The binder covered a patch of a bacterial BolA/IbaG family iron-sulfur metabolism protein made up of an exposed β-sheet edge and the helices and loops beside it. In the starting model, the binder's third strand paired with that edge, its second strand faced the target's helices, and its second helix lay across the target's sheet.

Target sequence: MIEDLQERIESAIPEAVVEVSGEGNRFEIRVVAQAFEGLSRVKRQQAVYAAIGDLISSGAVHAVTIRALTPAEAG

Starting binder: HRVTGRDLDEAFKPVDRLGFKREILSRERRGGRVFLTVYFEPPDGADYLIAVNAPEREFLAFLRETLRAFLRLVEAQ

Folding the sequences together gives this model.
Amino acid sequence: MIEDLQERIESAIPEAVVEVSGEGNRFEIRVVAQAFEGLSRVKRQQAVYAAIGDLISSGAVHAVTIRALTPAEAG
Amino acid sequence: HRVTGRDLDEAFKPVDRLGFKREILSRERRGGRVFLTVYFEPPDGADYLIAVNAPEREFLAFLRETLRAFLRLVEAQ
Repeated sequence: MIEDLQERIESAIPEAVVEVSGEGNRFEIRVVAQAFEGLSRVKRQQAVYAAIGDLISSGAVHAVTIRALTPAEAG
Repeated sequence: HRVTGRDLDEAFKPVDRLGFKREILSRERRGGRVFLTVYFEPPDGADYLIAVNAPEREFLAFLRETLRAFLRLVEAQ
């Protein structure tokens, strides 16, 4: 599951640095991407969510916590 | 039992007390499950999105557990 989440996000967001952790059906996701520049903060989150939404709607994933940052914000 | 907005307000109190602004982006019931997507903006720092789903009878307990894990993540930052 961790690898699937990571691969989906990496495929959807060019040059994203993706960190996924968690166990069972609850996961934490941190994405750093230049592509977020110019997007509102909520839209950045929604872009990440869109890559994995079918896993959530199917019930395979019960919880995700998403943090989406530009490289400048990640420091 | 149906999850009410008051139940959600009670569950979010620990996050609200830390000064997070929250916005429920979606709340749906499908197939006996509750699906909730919530956006959190801290007083400073990066924002978060949490998506959670569980059977309605178990939803509030699962939400509280998820929010506790979230707060541990925030403290570890």

All structures and binding effects described here came from computation rather than experiment. Each round mutated the best design so far, called the reference, and was compared with it.

## Round 1: A54H

The binder's A54, on the third strand, had no steady contact with the target. With A54H, predicted binding was stronger, and the variant became the reference. The histidine hydrogen-bonded to target H62, probably helping by spanning a gap that alanine could not.

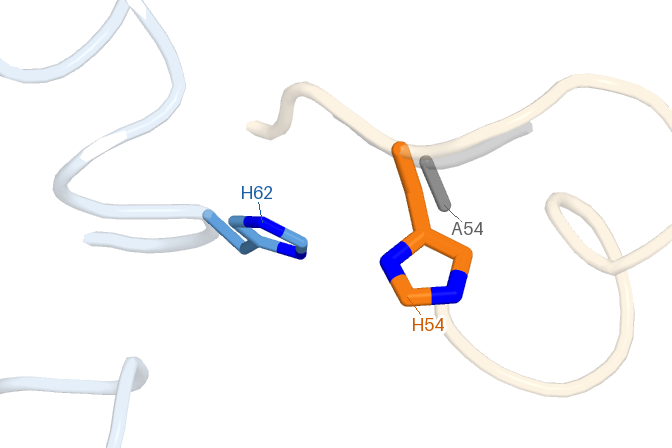
A54H near target H62, with the old side chain in gray, the new one in orange and target residues in blue. Dashes in these pictures mark polar contacts in a single prediction; the discussion ignores those that don't recur across predictions.

## Round 2: D47E

D47E lengthened a binder loop residue that formed a salt bridge with target R41 and a backbone hydrogen bond to target Q45. The variant ranked lower and was dropped. Glutamate still touched R41 but made neither bond, suggesting that geometry mattered here as well as charge.

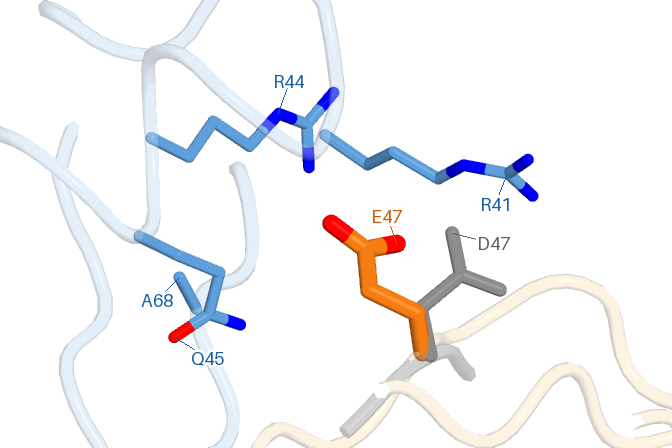
D47E with target R41, R44, Q45 and A68.

## Round 3: A46D and L49P

A46D changed a loop residue resting against target R67. L49P replaced a third-strand leucine that touched target Q45, Y49 and I66 and paired with the I66 backbone. Predicted binding was far weaker, and the reference stayed.

The binder could no longer be placed reliably on the target. Proline lacks the backbone NH used in strand pairing, making it the likelier culprit, though neither mutation was tried alone.

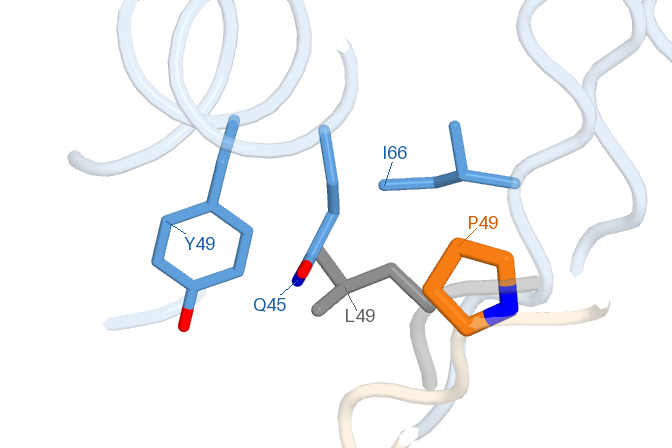
L49P with target Q45, Y49 and I66.

## Round 4: L49R and Q77R

L49R replaced the same leucine, while Q77R changed the binder's last residue, which hydrogen-bonded to target R67. The pair scored far below the reference.

R49 kept the backbone pairing and gained a hydrogen bond to target Q46, but no longer nestled against I66. R77 made no lasting contact. Lost hydrophobic packing and added positive charge near an arginine-rich surface may both have contributed.

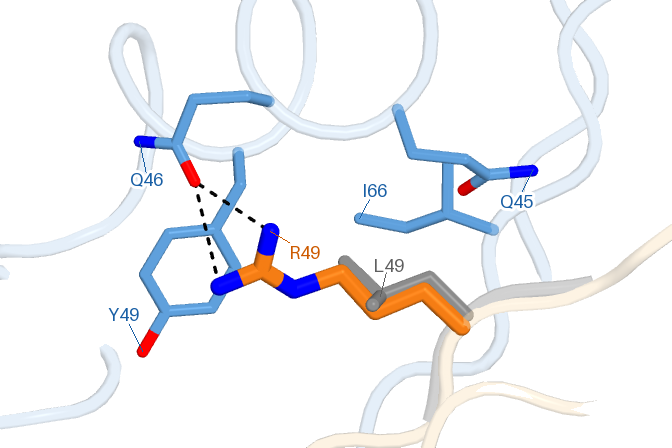
L49R among target Q45, Q46, Y49 and I66.

## Round 5: H54G

H54G removed the side chain that bonded to target H62. The predicted effect was negative, so histidine stayed. Glycine made no steady contact, and binder F62 lost its hold on target H62 and A63. The missing bond and a more flexible strand were plausible causes.

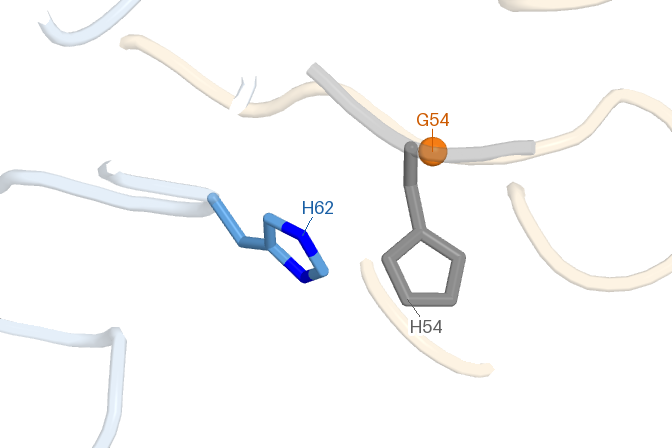
H54G beside target H62.

## Round 6: F35L and G45W

F35L altered a second-strand residue lying against target S57, and G45W enlarged a loop residue that grazed target R41. The variant ranked about level with the reference and was not kept.

Leucine still reached S57, while W45 touched target R67 and made a backbone hydrogen bond to R41. The contacts did not explain why these additions brought no gain.

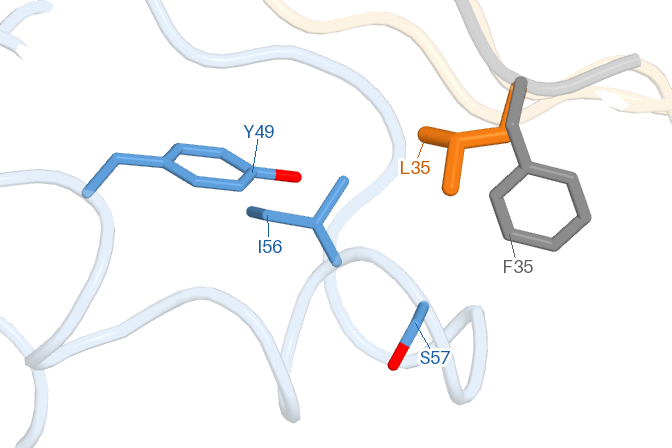
F35L near target Y49, I56 and S57.

## Round 7: A46R and E65R

A46R changed the alanine next to target R67, and E65R replaced a second-helix glutamate salt-bridged to target R26. Predicted binding weakened, and both were discarded. Each new arginine sat close to the neighboring target arginine, so repulsion and the lost salt bridge were likely reasons.

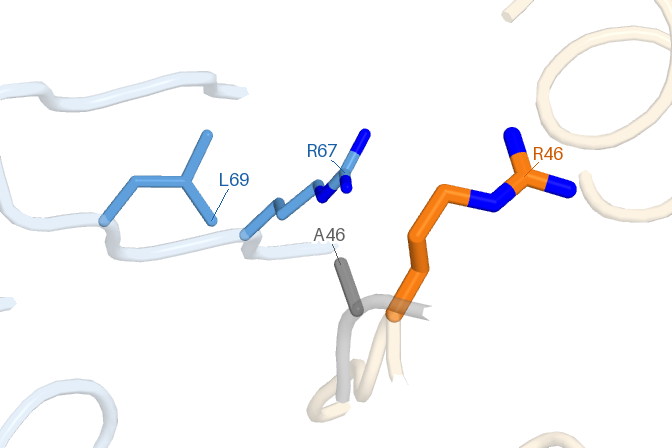
A46R with target R67 and L69.

## Round 8: F62V

F62V shrank a second-helix residue whose ring leaned on target H62 and A63. It ranked far lower than the reference. Valine touched target R26 instead, while binder T66 stopped packing against that arginine. A small branched side chain probably could not cover the surface that the ring had filled.

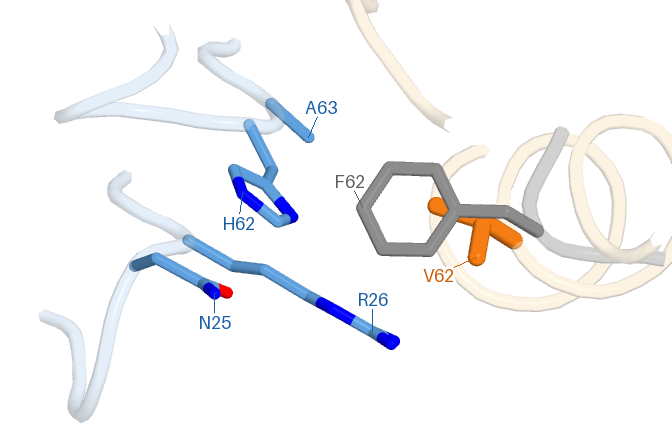
F62V with target N25, R26, H62 and A63.

## Round 9: A51I and E65W

A51I enlarged a third-strand residue that touched target Y49 and paired with the V64 backbone. E65W replaced the salt-bridge partner of target R26. Predicted binding was essentially unchanged, and the reference stood.

Isoleucine added packing with target I56 and V64, and tryptophan lay against target E23 and R26. These gains may have been offset by losing the salt bridge and some contact from binder F35 and L49.

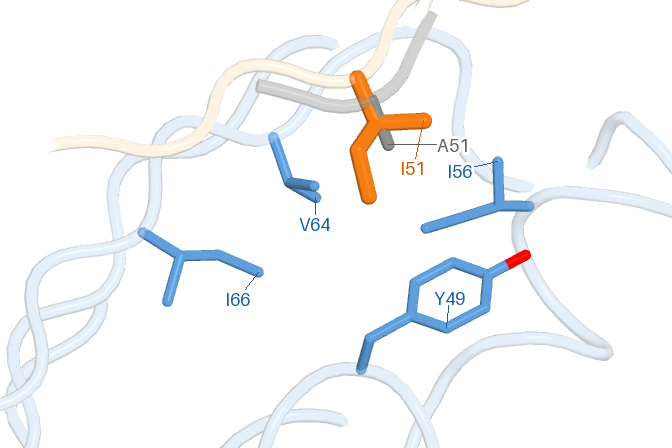
A51I among target Y49, I56, V64 and I66.

## Round 10: N53I

N53I replaced a third-strand asparagine that hydrogen-bonded to the backbone of target I56 and paired with that of H62. The variant scored below the reference.

Isoleucine kept the pairing and touched both residues, but the side-chain bond vanished, as did contacts from binder R33 and F35. A wholly nonpolar side chain may have been a poor match for the polar backbone groups here.

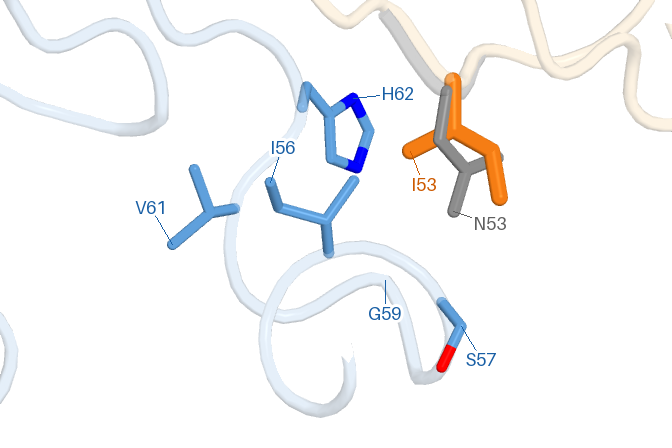
N53I with target I56, S57, G59, V61 and H62.

## Round 11: A46S

A46S added a hydroxyl to the loop alanine that rested on target R67. The predicted effect was positive, and this became the reference. Serine only brushed target R41 and R67, so the contacts offered no clear explanation. A small polar residue may simply have suited the loop.

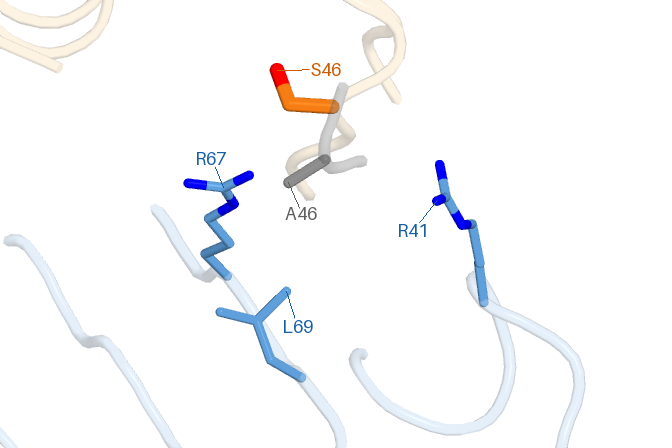
A46S near target R41, R67 and L69.

## Round 12: Y48R and E65K

Y48R replaced a third-strand tyrosine lying over target T65 and R67. E65K reversed the charge of a residue that, in this reference, only skimmed target R26. Together they ranked far lower and were dropped.

R48 reached the same residues as tyrosine but brought a like charge close to R67, and K65 had no stable partner. Repulsion was again a plausible cause, though the two effects could not be separated.

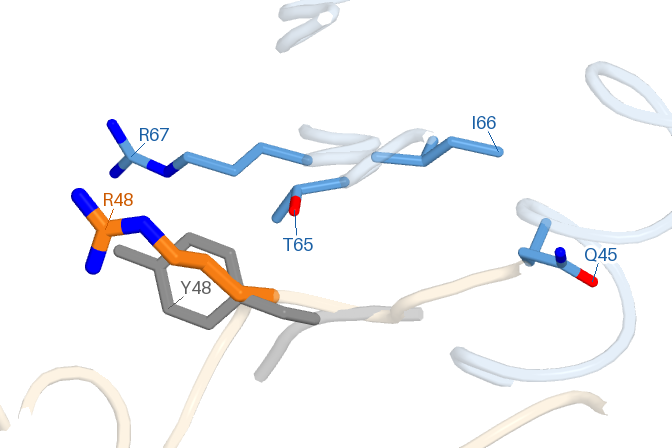
Y48R with target Q45, T65, I66 and R67.

## Round 13: N53Q and F62Y

N53Q lengthened the asparagine, which now bonded to the backbone of target I56 and V61. F62Y added a hydroxyl to the ring against target H62 and A63. The pair scored above the reference and replaced it.

Glutamine preserved those bonds and also pressed against I56. Tyrosine kept the ring's contacts, reached target N25 and R26, and hydrogen-bonded to N25. Both extended an existing fit, and either or both could have supplied the gain.

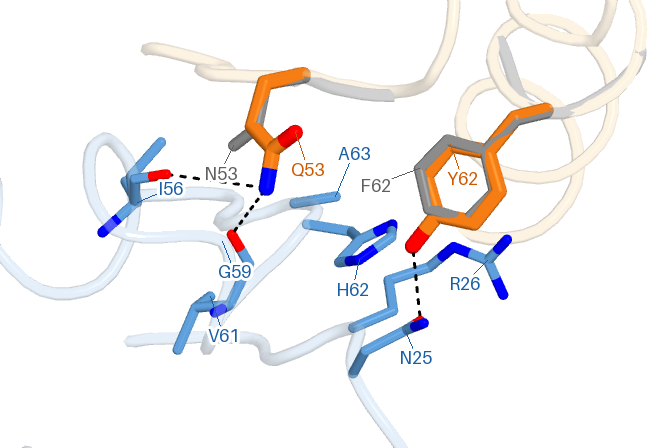
N53Q and F62Y with target N25, R26, I56, G59, V61, H62 and A63.

## Round 14: Q53T

Q53T shortened the glutamine bonded to the backbone of target I56 and V61. The predicted effect was roughly neutral, and glutamine stayed.

Threonine lost those bonds but kept the packing and strand pairing, while binder R33 regained a hydrogen bond to target H62. The glutamine's bonds thus seemed dispensable, at least with another polar residue in its place.

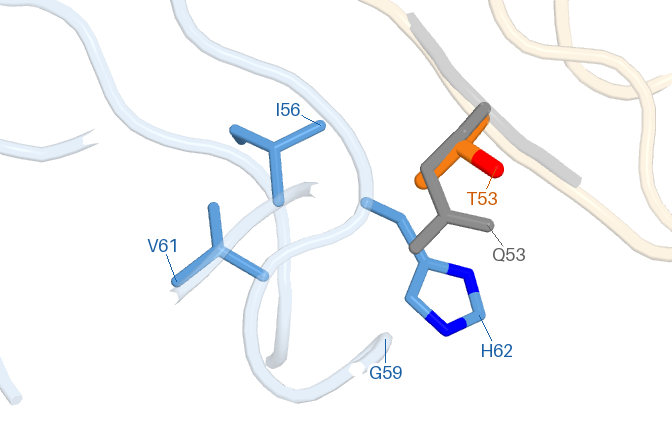
Q53T beside target I56, G59, V61 and H62.

## Round 15: L25I and R33E

L25I changed a first-strand residue in faint contact with target V42 and Q46, and R33E a second-strand residue just within reach of target H62. Predicted binding was weaker, so neither was kept.

I25 only grazed Q46, and E33 had no steady contact. Binder L49, V52 and Q53 also lost interactions, hinting at an indirect disturbance of the third strand.

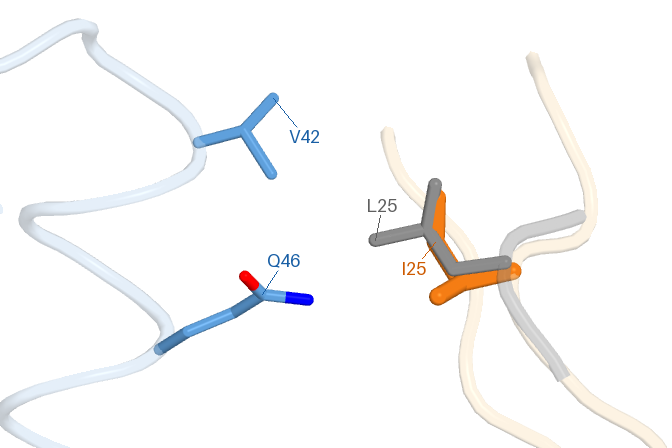
L25I near target V42 and Q46.

## Round 16: V52N

V52N put a polar amide in place of a third-strand valine seated against target A63. It scored far below the reference. Asparagine made only marginal contact with target H62 and A63. Valine is hydrophobic and favors β-strands, and losing both properties probably hurt.

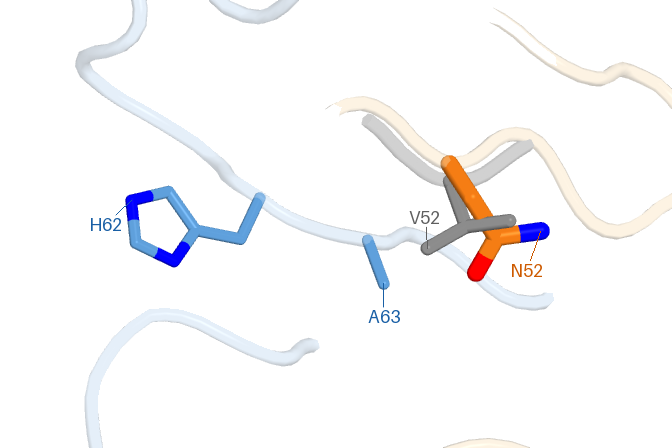
V52N with target H62 and A63.

## The best design and what this target wants

The best design came from round 13. It carried A46S, N53Q, A54H and F62Y, and ranked far higher than the start, with a confidently predicted interface.

Final binder: HRVTGRDLDEAFKPVDRLGFKREILSRERRGGRVFLTVYFEPPDGSDYLIAVQHPEREFLAYLRETLRAFLRLVEAQ

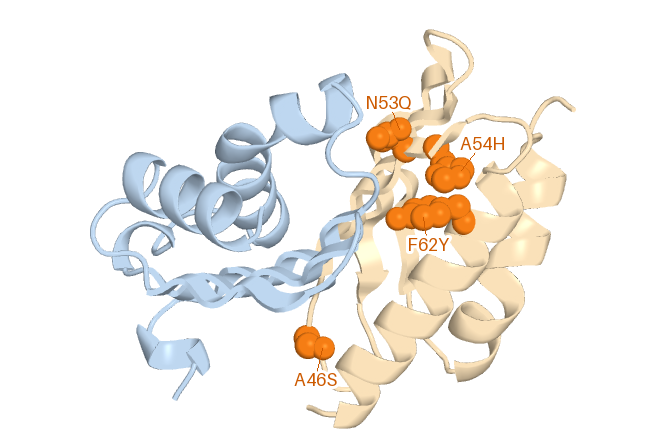
The final complex, with the target in pale blue, the binder in pale orange and side chains that differ from the start as orange spheres.

The predictions favored a binder strand whose positions 49, 51 and 53 paired with the backbone of target I66, V64 and H62. Along it, the preferred side chains were hydrophobic at 49 and 52, polar at 53, and a histidine at 54 to reach target H62. Tyrosine at 48 covered target T65 and R67, though positions 48 and 49 were never mutated alone.

Around that strand, the predictions favored serine at binder position 46, aspartate at 47 to meet target R41, and an aromatic ring at 62 over target H62 and A63. They argued against shrinking that ring, putting proline or glycine in the pairing strand, or replacing V52 with a polar amide. Added positive charge also looked best avoided on a face that meets target R26, R41 and R67: every variant that introduced it ranked lower, although each carried two mutations.